The target was the ribonuclease VapC from Pseudomonadota.

Target sequence: MIYLDTSVLGAIFFRESGAVNLVTRLESQRKTKLMISAWTLTEMASIGGIKQRTGAIDADTRQQAIANFQRFASMRLVTVEIDPTDFRTAAVLIESPAVLRAGDALHLAIARRLGAKIASLDHRLCAATEVLGMARFELL

Starting minibinder sequence: SLEEQFELSNIVMENVGDNPKLKEIYEEFKELIKIAKDPDSPLSDEEILKRAKEILKDFYANGYSKR

All structures and effects described here came from comparing computer predictions, not from measurement.

The first step combined p.Phe6His and p.Lys53Thr in the binder. Phe6, in helix 1, only grazed the target's Glu27, whereas Lys53, in helix 3, lay against the target's Val20 and Thr24 and hydrogen-bonded to Asn21. The change seemed to hurt predicted binding badly, and the starting design remained the parent. The variant could not be placed reliably. Threonine probably lacked the reach to replace lysine, although His6 may have contributed.

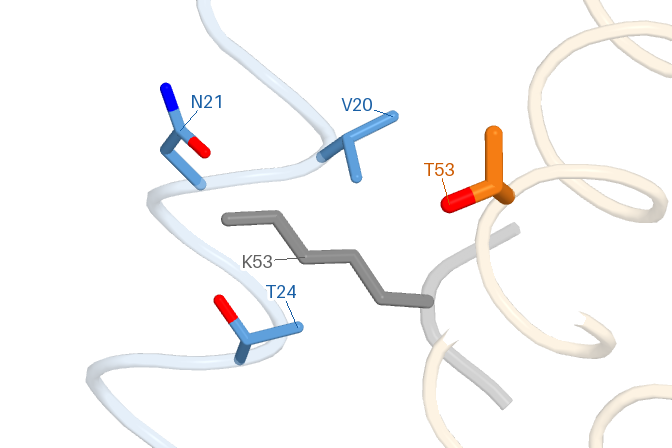
The p.Lys53Thr variant overlaid on the parent's pose near target Val20, Asn21 and Thr24, with the old side chain gray, the new one orange and target residues blue. Throughout, dashed lines are the polar contacts of just the one model drawn; the description keeps to bonds found in a majority of the models.

Next came p.Leu56Arg and p.Tyr60Ile, both in helix 3. Leu56 rested on the target's Val20 and Val23; Tyr60 met its Arg15, Ala19 and Val20 and hydrogen-bonded to the Ile12 backbone. The complex was predicted to be far weaker than the parent's, and no dependable pose emerged. Arginine would bring charge onto a nonpolar patch, and isoleucine has neither tyrosine's ring nor its hydroxyl, so either could have been responsible.

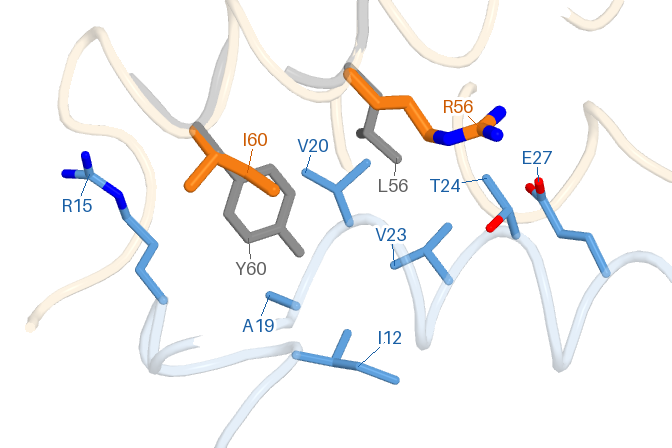
The p.Leu56Arg and p.Tyr60Ile mutations overlaid on the parent's pose near target Ile12, Arg15, Ala19, Val20 and Val23.

The third step made p.Glu4Asp and p.Glu14Lys in helix 1. Glu4 had no consistent partner, while Glu14 formed a salt bridge with the target's Arg71. The variant was about the same as the parent in predicted binding and was not kept. Lys14 lost that bridge, and binder Asn15 its hydrogen bond to target Asn68, but Asp4 paired with target Arg30 and binder Ile11 reached Arg71. The gains and losses may have cancelled.

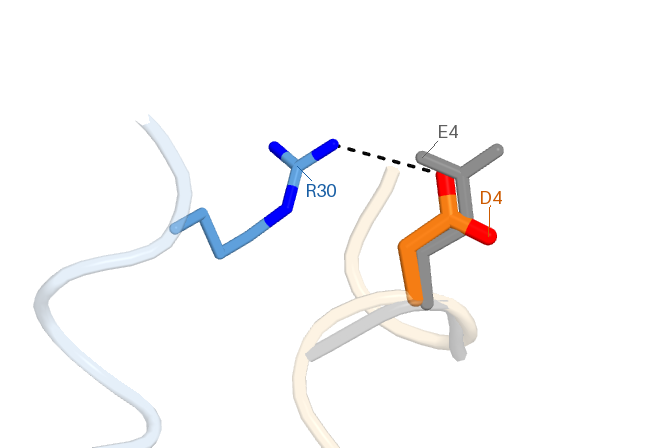
The p.Glu4Asp mutation beside target Arg30.

With p.Ile11Leu and p.Asn15Gln, the changes fell in helix 1 and the following loop. Ile11 sat against the target's Asn68 and Phe72, and Asn15 hydrogen-bonded to Asn68. What the pair did to predicted binding was weaken it. Leu11 kept Phe72 but shifted toward Arg71, and the longer Gln15 leaned on the target's Gln64. Both had let go of Asn68, which may explain the loss.

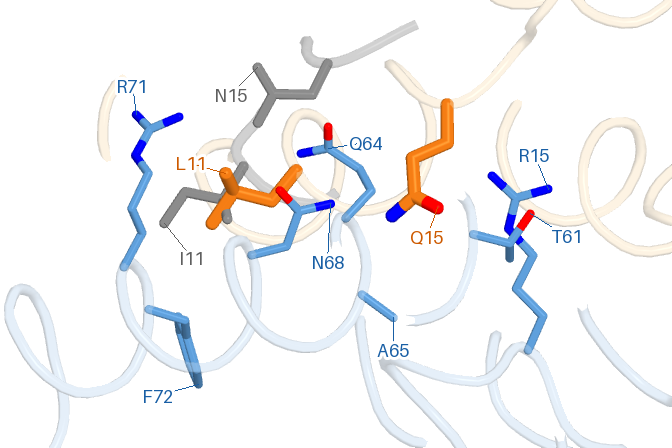
The p.Ile11Leu and p.Asn15Gln mutations near target Gln64, Asn68, Arg71 and Phe72.

The same two neighbours of target Asn68 then received p.Ile11Trp and p.Asn15Ser. This seemed to hurt considerably in the prediction. Ser15 hydrogen-bonded to Asn68, and Trp11 spread across target Arg71, Phe72 and Met75. Further along helix 1, however, binder Gln5, Glu7 and Leu8 lost touch with target Glu27, Met75 and Phe13, respectively. The bulky indole may have levered the helix out of its seat.

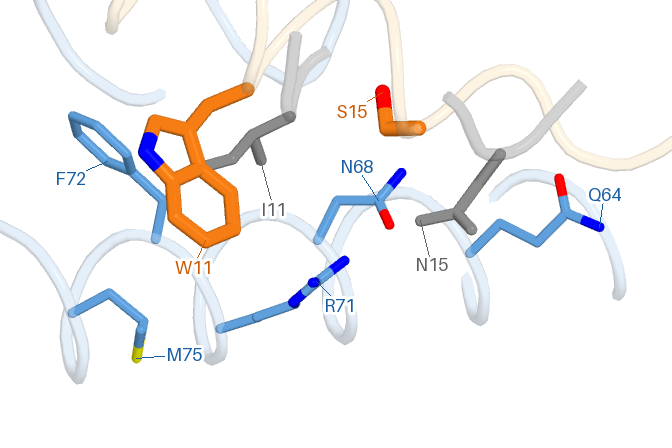
The p.Ile11Trp and p.Asn15Ser mutations near target Asn68, Arg71, Phe72 and Met75.

The sixth step paired p.Leu56Met with p.Ala61Val in helix 3, where Leu56 spanned the target's Val20 and Val23 and Ala61 made no lasting contact. The modelled complex bound less tightly than the parent's. Met56 held only Val20, and Val61 found no partner. An unbranched methionine perhaps filled the space between the valines less well, though an indirect effect of Val61 could not be excluded.

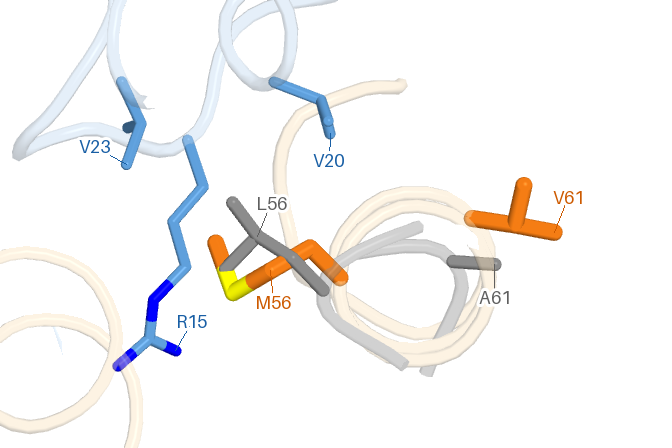
The p.Leu56Met and p.Ala61Val mutations with target Arg15, Val20 and Val23.

Then came p.Glu4Lys in helix 1 and p.Phe59Trp in helix 3, where neither original residue regularly met the target. The variant was a stronger predicted binder and became the parent. Trp59 lay against Arg15 in a target loop, binder Ile11 gained target Arg71, and Lys4 remained free. A broad aromatic ring is a good partner for arginine, making Trp59 the more visible explanation, but Lys4 might have helped through overall charge.

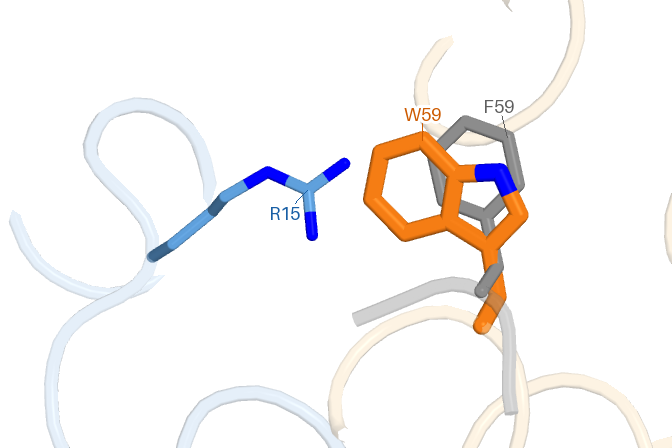
The p.Phe59Trp mutation beside target Arg15.

On this background, p.Lys4Glu restored the original residue at a position with no stable contact, and p.Leu22Asp replaced a helix 2 leucine that just brushed the target's Arg15. Their predicted effect was to weaken binding sharply, leaving no trustworthy pose. The parent's contacts did not explain so large a loss, and neither mutation could be singled out.

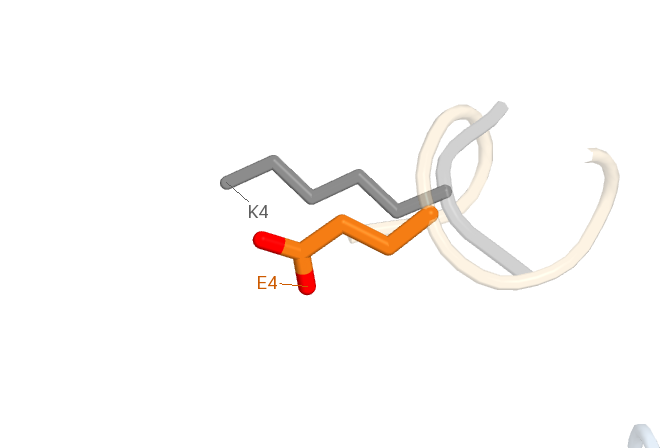
The p.Lys4Glu variant overlaid on the parent's pose, with no target residue near enough to draw.

The ninth step introduced p.Glu7Phe in helix 1 and p.Ala52Asn in helix 3. Glu7 was by then only skimming the target's Glu27 and Met75, and Ala52 had no regular partner. The change seemed to help predicted binding, and both mutations were carried forward. Phe7 nestled against target Phe72, Met75 and Arg76, Asn52 lightly touched Glu27, and binder Leu8 gained a backbone-mediated hydrogen bond with Glu27. Either added nonpolar burial or a better fit around Glu27 could have accounted for it.

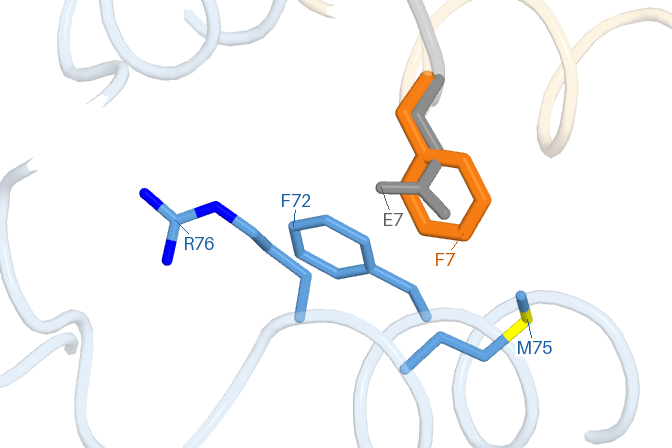
The p.Glu7Phe mutation with target Phe72, Met75 and Arg76.

Next, p.Asn52Tyr was combined with p.Gly63Gln, in the loop after helix 3. The old residues made only glancing contact with the target's Glu27 and Arg15, respectively. The complex was predicted to bind much less tightly than the parent's. Tyr52 reached Thr24 and hydrogen-bonded to Glu27, and Gln63 bonded to the Arg15 backbone, yet binder Lys53 lost its bond to target Asn21 and binder Tyr64 left target Thr61. The larger side chains may have displaced existing contacts, or the loop may have needed glycine's flexibility.

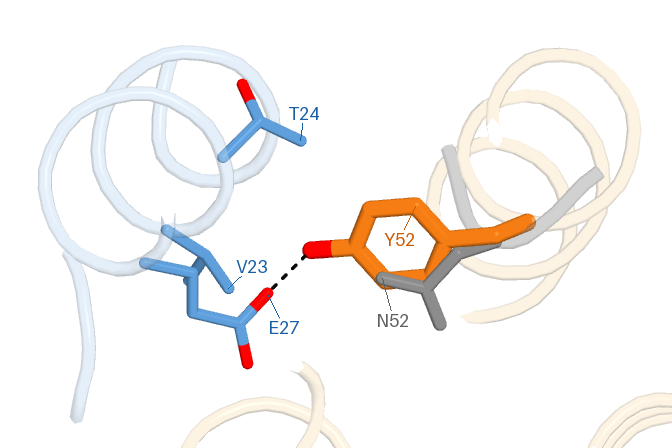
The p.Asn52Tyr mutation with target Val23, Thr24 and Glu27.

The eleventh step made p.Glu14Ala and p.Leu56Ala, at the residues that paired with target Arg71 and covered target Val20 and Val23. The variant was a far weaker predicted binder and had no reliable pose. Since losing the Glu14 bridge had been tolerated in the third step, albeit with possible compensation, uncovering the valines was the likelier cause.

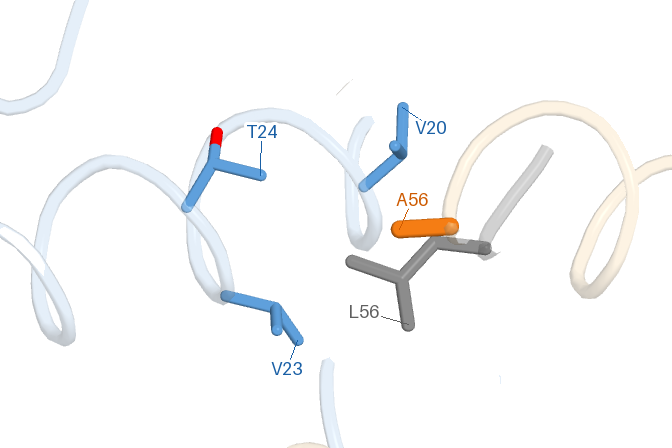
The p.Leu56Ala mutation with target Val20, Val23 and Thr24.

The following step brought together p.Phe7Glu and p.Leu22Asp. Phe7 lay against the target's Phe72, Met75 and Arg76, while Leu22 had no persistent contact in this parent. What they did to computed binding was strengthen it, and the variant became the parent. Glu7 kept only Met75, but Asp22 formed a salt bridge with target Arg15. Binder Val12 and Tyr60 gained nonpolar contacts with target Phe13 and Ile12, although Leu8 lost its hydrogen bond with Glu27.

The new bridge plausibly helped, and Phe7 was evidently dispensable here. Asp22 had also been present in the eighth step, so its value may have depended on the surrounding sequence, such as having lysine rather than glutamate at position 4.

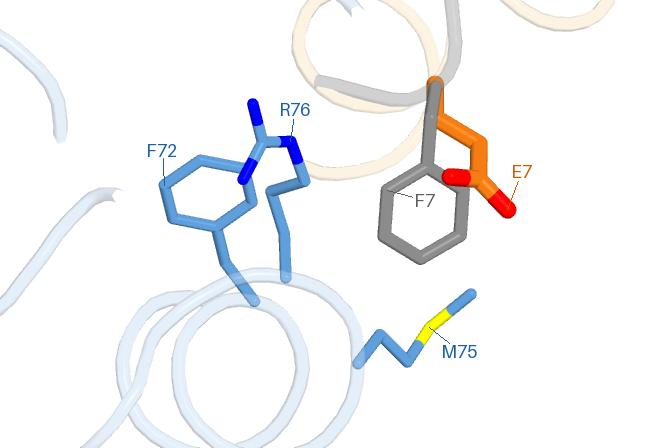
The p.Phe7Glu mutation with target Phe72, Met75 and Arg76.

The mutations p.Gln5Leu and p.Leu8Ile both lay in helix 1. Gln5 rested against the target's Glu27 and Arg30, and Leu8 sat among its Ile12, Phe13, Val23, Leu26, Glu27 and Phe72. The change seemed to hurt predicted binding. Leu5 retained only Arg30, and Ile8, despite a backbone-mediated bond with Glu27, no longer reached Ile12 or Phe13. Branching nearer the backbone probably left part of this pocket unfilled, and leucine may have suited the charged rim less than glutamine.

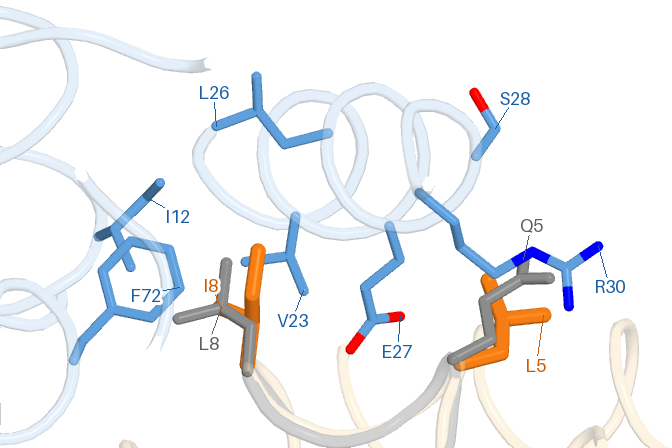
The p.Gln5Leu and p.Leu8Ile mutations with target Ile12, Val23, Leu26, Glu27, Arg30 and Phe72.

The fourteenth step combined p.Leu8Phe, in that same pocket, with p.Gly63Ala, where glycine made a backbone-mediated hydrogen bond with target Arg15. The modelled complex was much weaker than the parent's. Phe8 turned toward target Leu34 and Arg76, abandoning Ile12, Phe13 and Val23. Ala63 lost Arg15, whose bond passed to binder Asn62, and contacts around binder Ile11 and Asn15 rearranged. The ring seemed a poor fit for the pocket, though replacing the glycine may also have been costly.

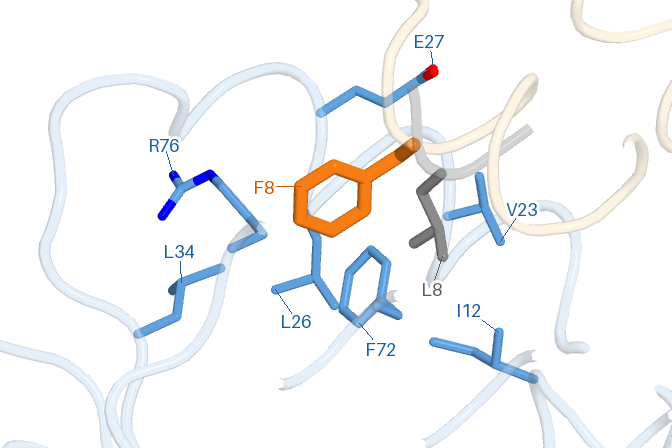
The p.Leu8Phe mutation with target Ile12, Val23, Leu26, Leu34, Phe72 and Arg76.

Back in helix 3, p.Leu56Phe accompanied p.Asn62Met. Leu56 covered the target's Val20 and Val23, and Asn62 was at the fringe of target Arg15. The variant was a weaker predicted binder than the parent. Met62 stayed marginal and Phe56 touched only Val23. Binder Lys53 lost target Val20 and Asn21, binder Val12 lost target Phe13, and the binder's Arg67 came near the like-charged Arg15. The ring may have shifted helix 3 away from Val20.

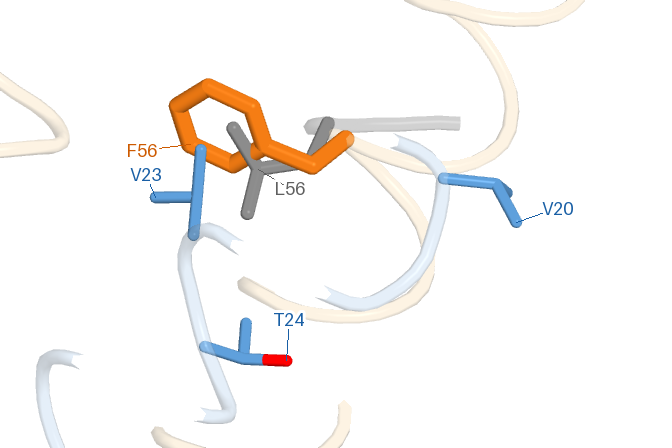
The p.Leu56Phe mutation with target Val20, Val23 and Thr24.

The sixteenth step made p.Ile11Val and p.Leu56Thr, where Ile11 engaged the target's Asn68 and Phe72 and Leu56 its two valines. The predicted effect was to weaken binding. Val11 kept Asn68 but traded Phe72 for Met75. Thr56 held only Val23, and binder Lys53 again lost Val20 and Asn21. Both smaller side chains probably fell short of the nonpolar surfaces their predecessors had covered.

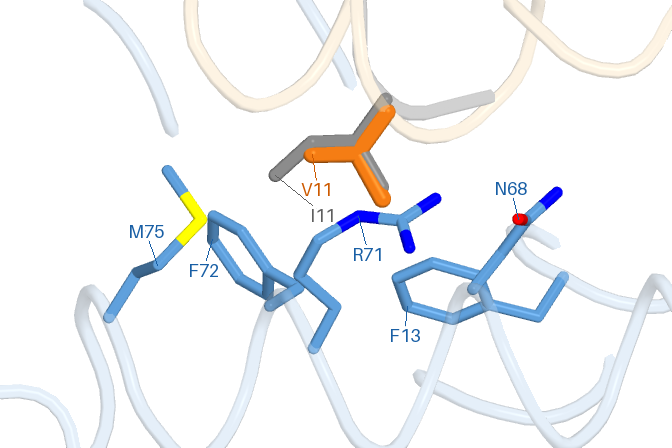
The p.Ile11Val mutation with target Asn68, Phe72 and Met75.

The mutations p.Ser9Glu and p.Asp22Glu altered polar contacts in helices 1 and 2, where Ser9 hydrogen-bonded to target Glu27 and Asp22 paired with target Arg15. The change seemed to hurt predicted binding severely. Glu22 preserved the salt bridge, but Glu9, while keeping a backbone-mediated bond, put its negative charge beside Glu27. Binder Leu8 lost Glu27 and binder Tyr60 lost its packing against target Ile12. Repulsion at position 9 was the most plausible cause.

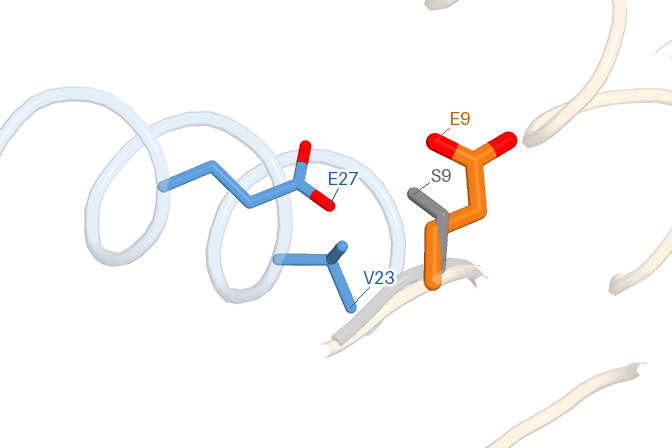
The p.Ser9Glu mutation with target Val23 and Glu27.

The best design was therefore the one from the twelfth step, carrying p.Glu4Lys, p.Leu22Asp, p.Ala52Asn and p.Phe59Trp. It had a confidently modelled interface and far better predicted binding than the start.

Final sequence: SLEKQFELSNIVMENVGDNPKDKEIYEEFKELIKIAKDPDSPLSDEEILKRNKEILKDWYANGYSKR

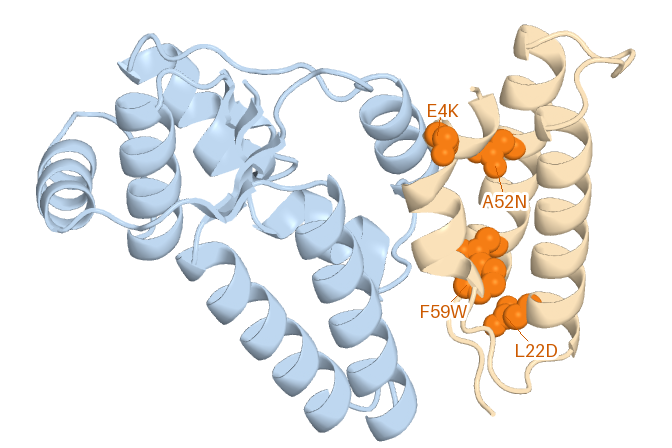
The final complex, with the target pale blue, the binder pale orange and side chains that differ from the start as orange spheres.

Although mutations always came in pairs, the predictions favored a consistent arrangement, built on well-fitted aliphatic side chains. Binder Leu8 filled the pocket lined by target Ile12, Phe13, Val23, Leu26 and Phe72, Ile11 covered Asn68 and Phe72, and Leu56 spanned Val20 and Val23. Every variant that changed one of these three fared worse, whether the replacement was larger, smaller or merely differently shaped.

Around that core, the models favored a long Lys53 reaching target Asn21, Tyr60 bonding to the target's Ile12 backbone, and neutral hydrogen-bond donors, Ser9 and Asn52, facing target Glu27. The target's Arg15 was best served by aromatic Trp59, Tyr60 and Tyr64, an acidic residue at position 22 and glycine at 63, with Lys4 retained in the background. The Glu14 bridge to target Arg71 looked more negotiable. The predictions argued against negative charge at position 9, charge against the target's valines, and extra bulk that gained local contacts while unseating established ones.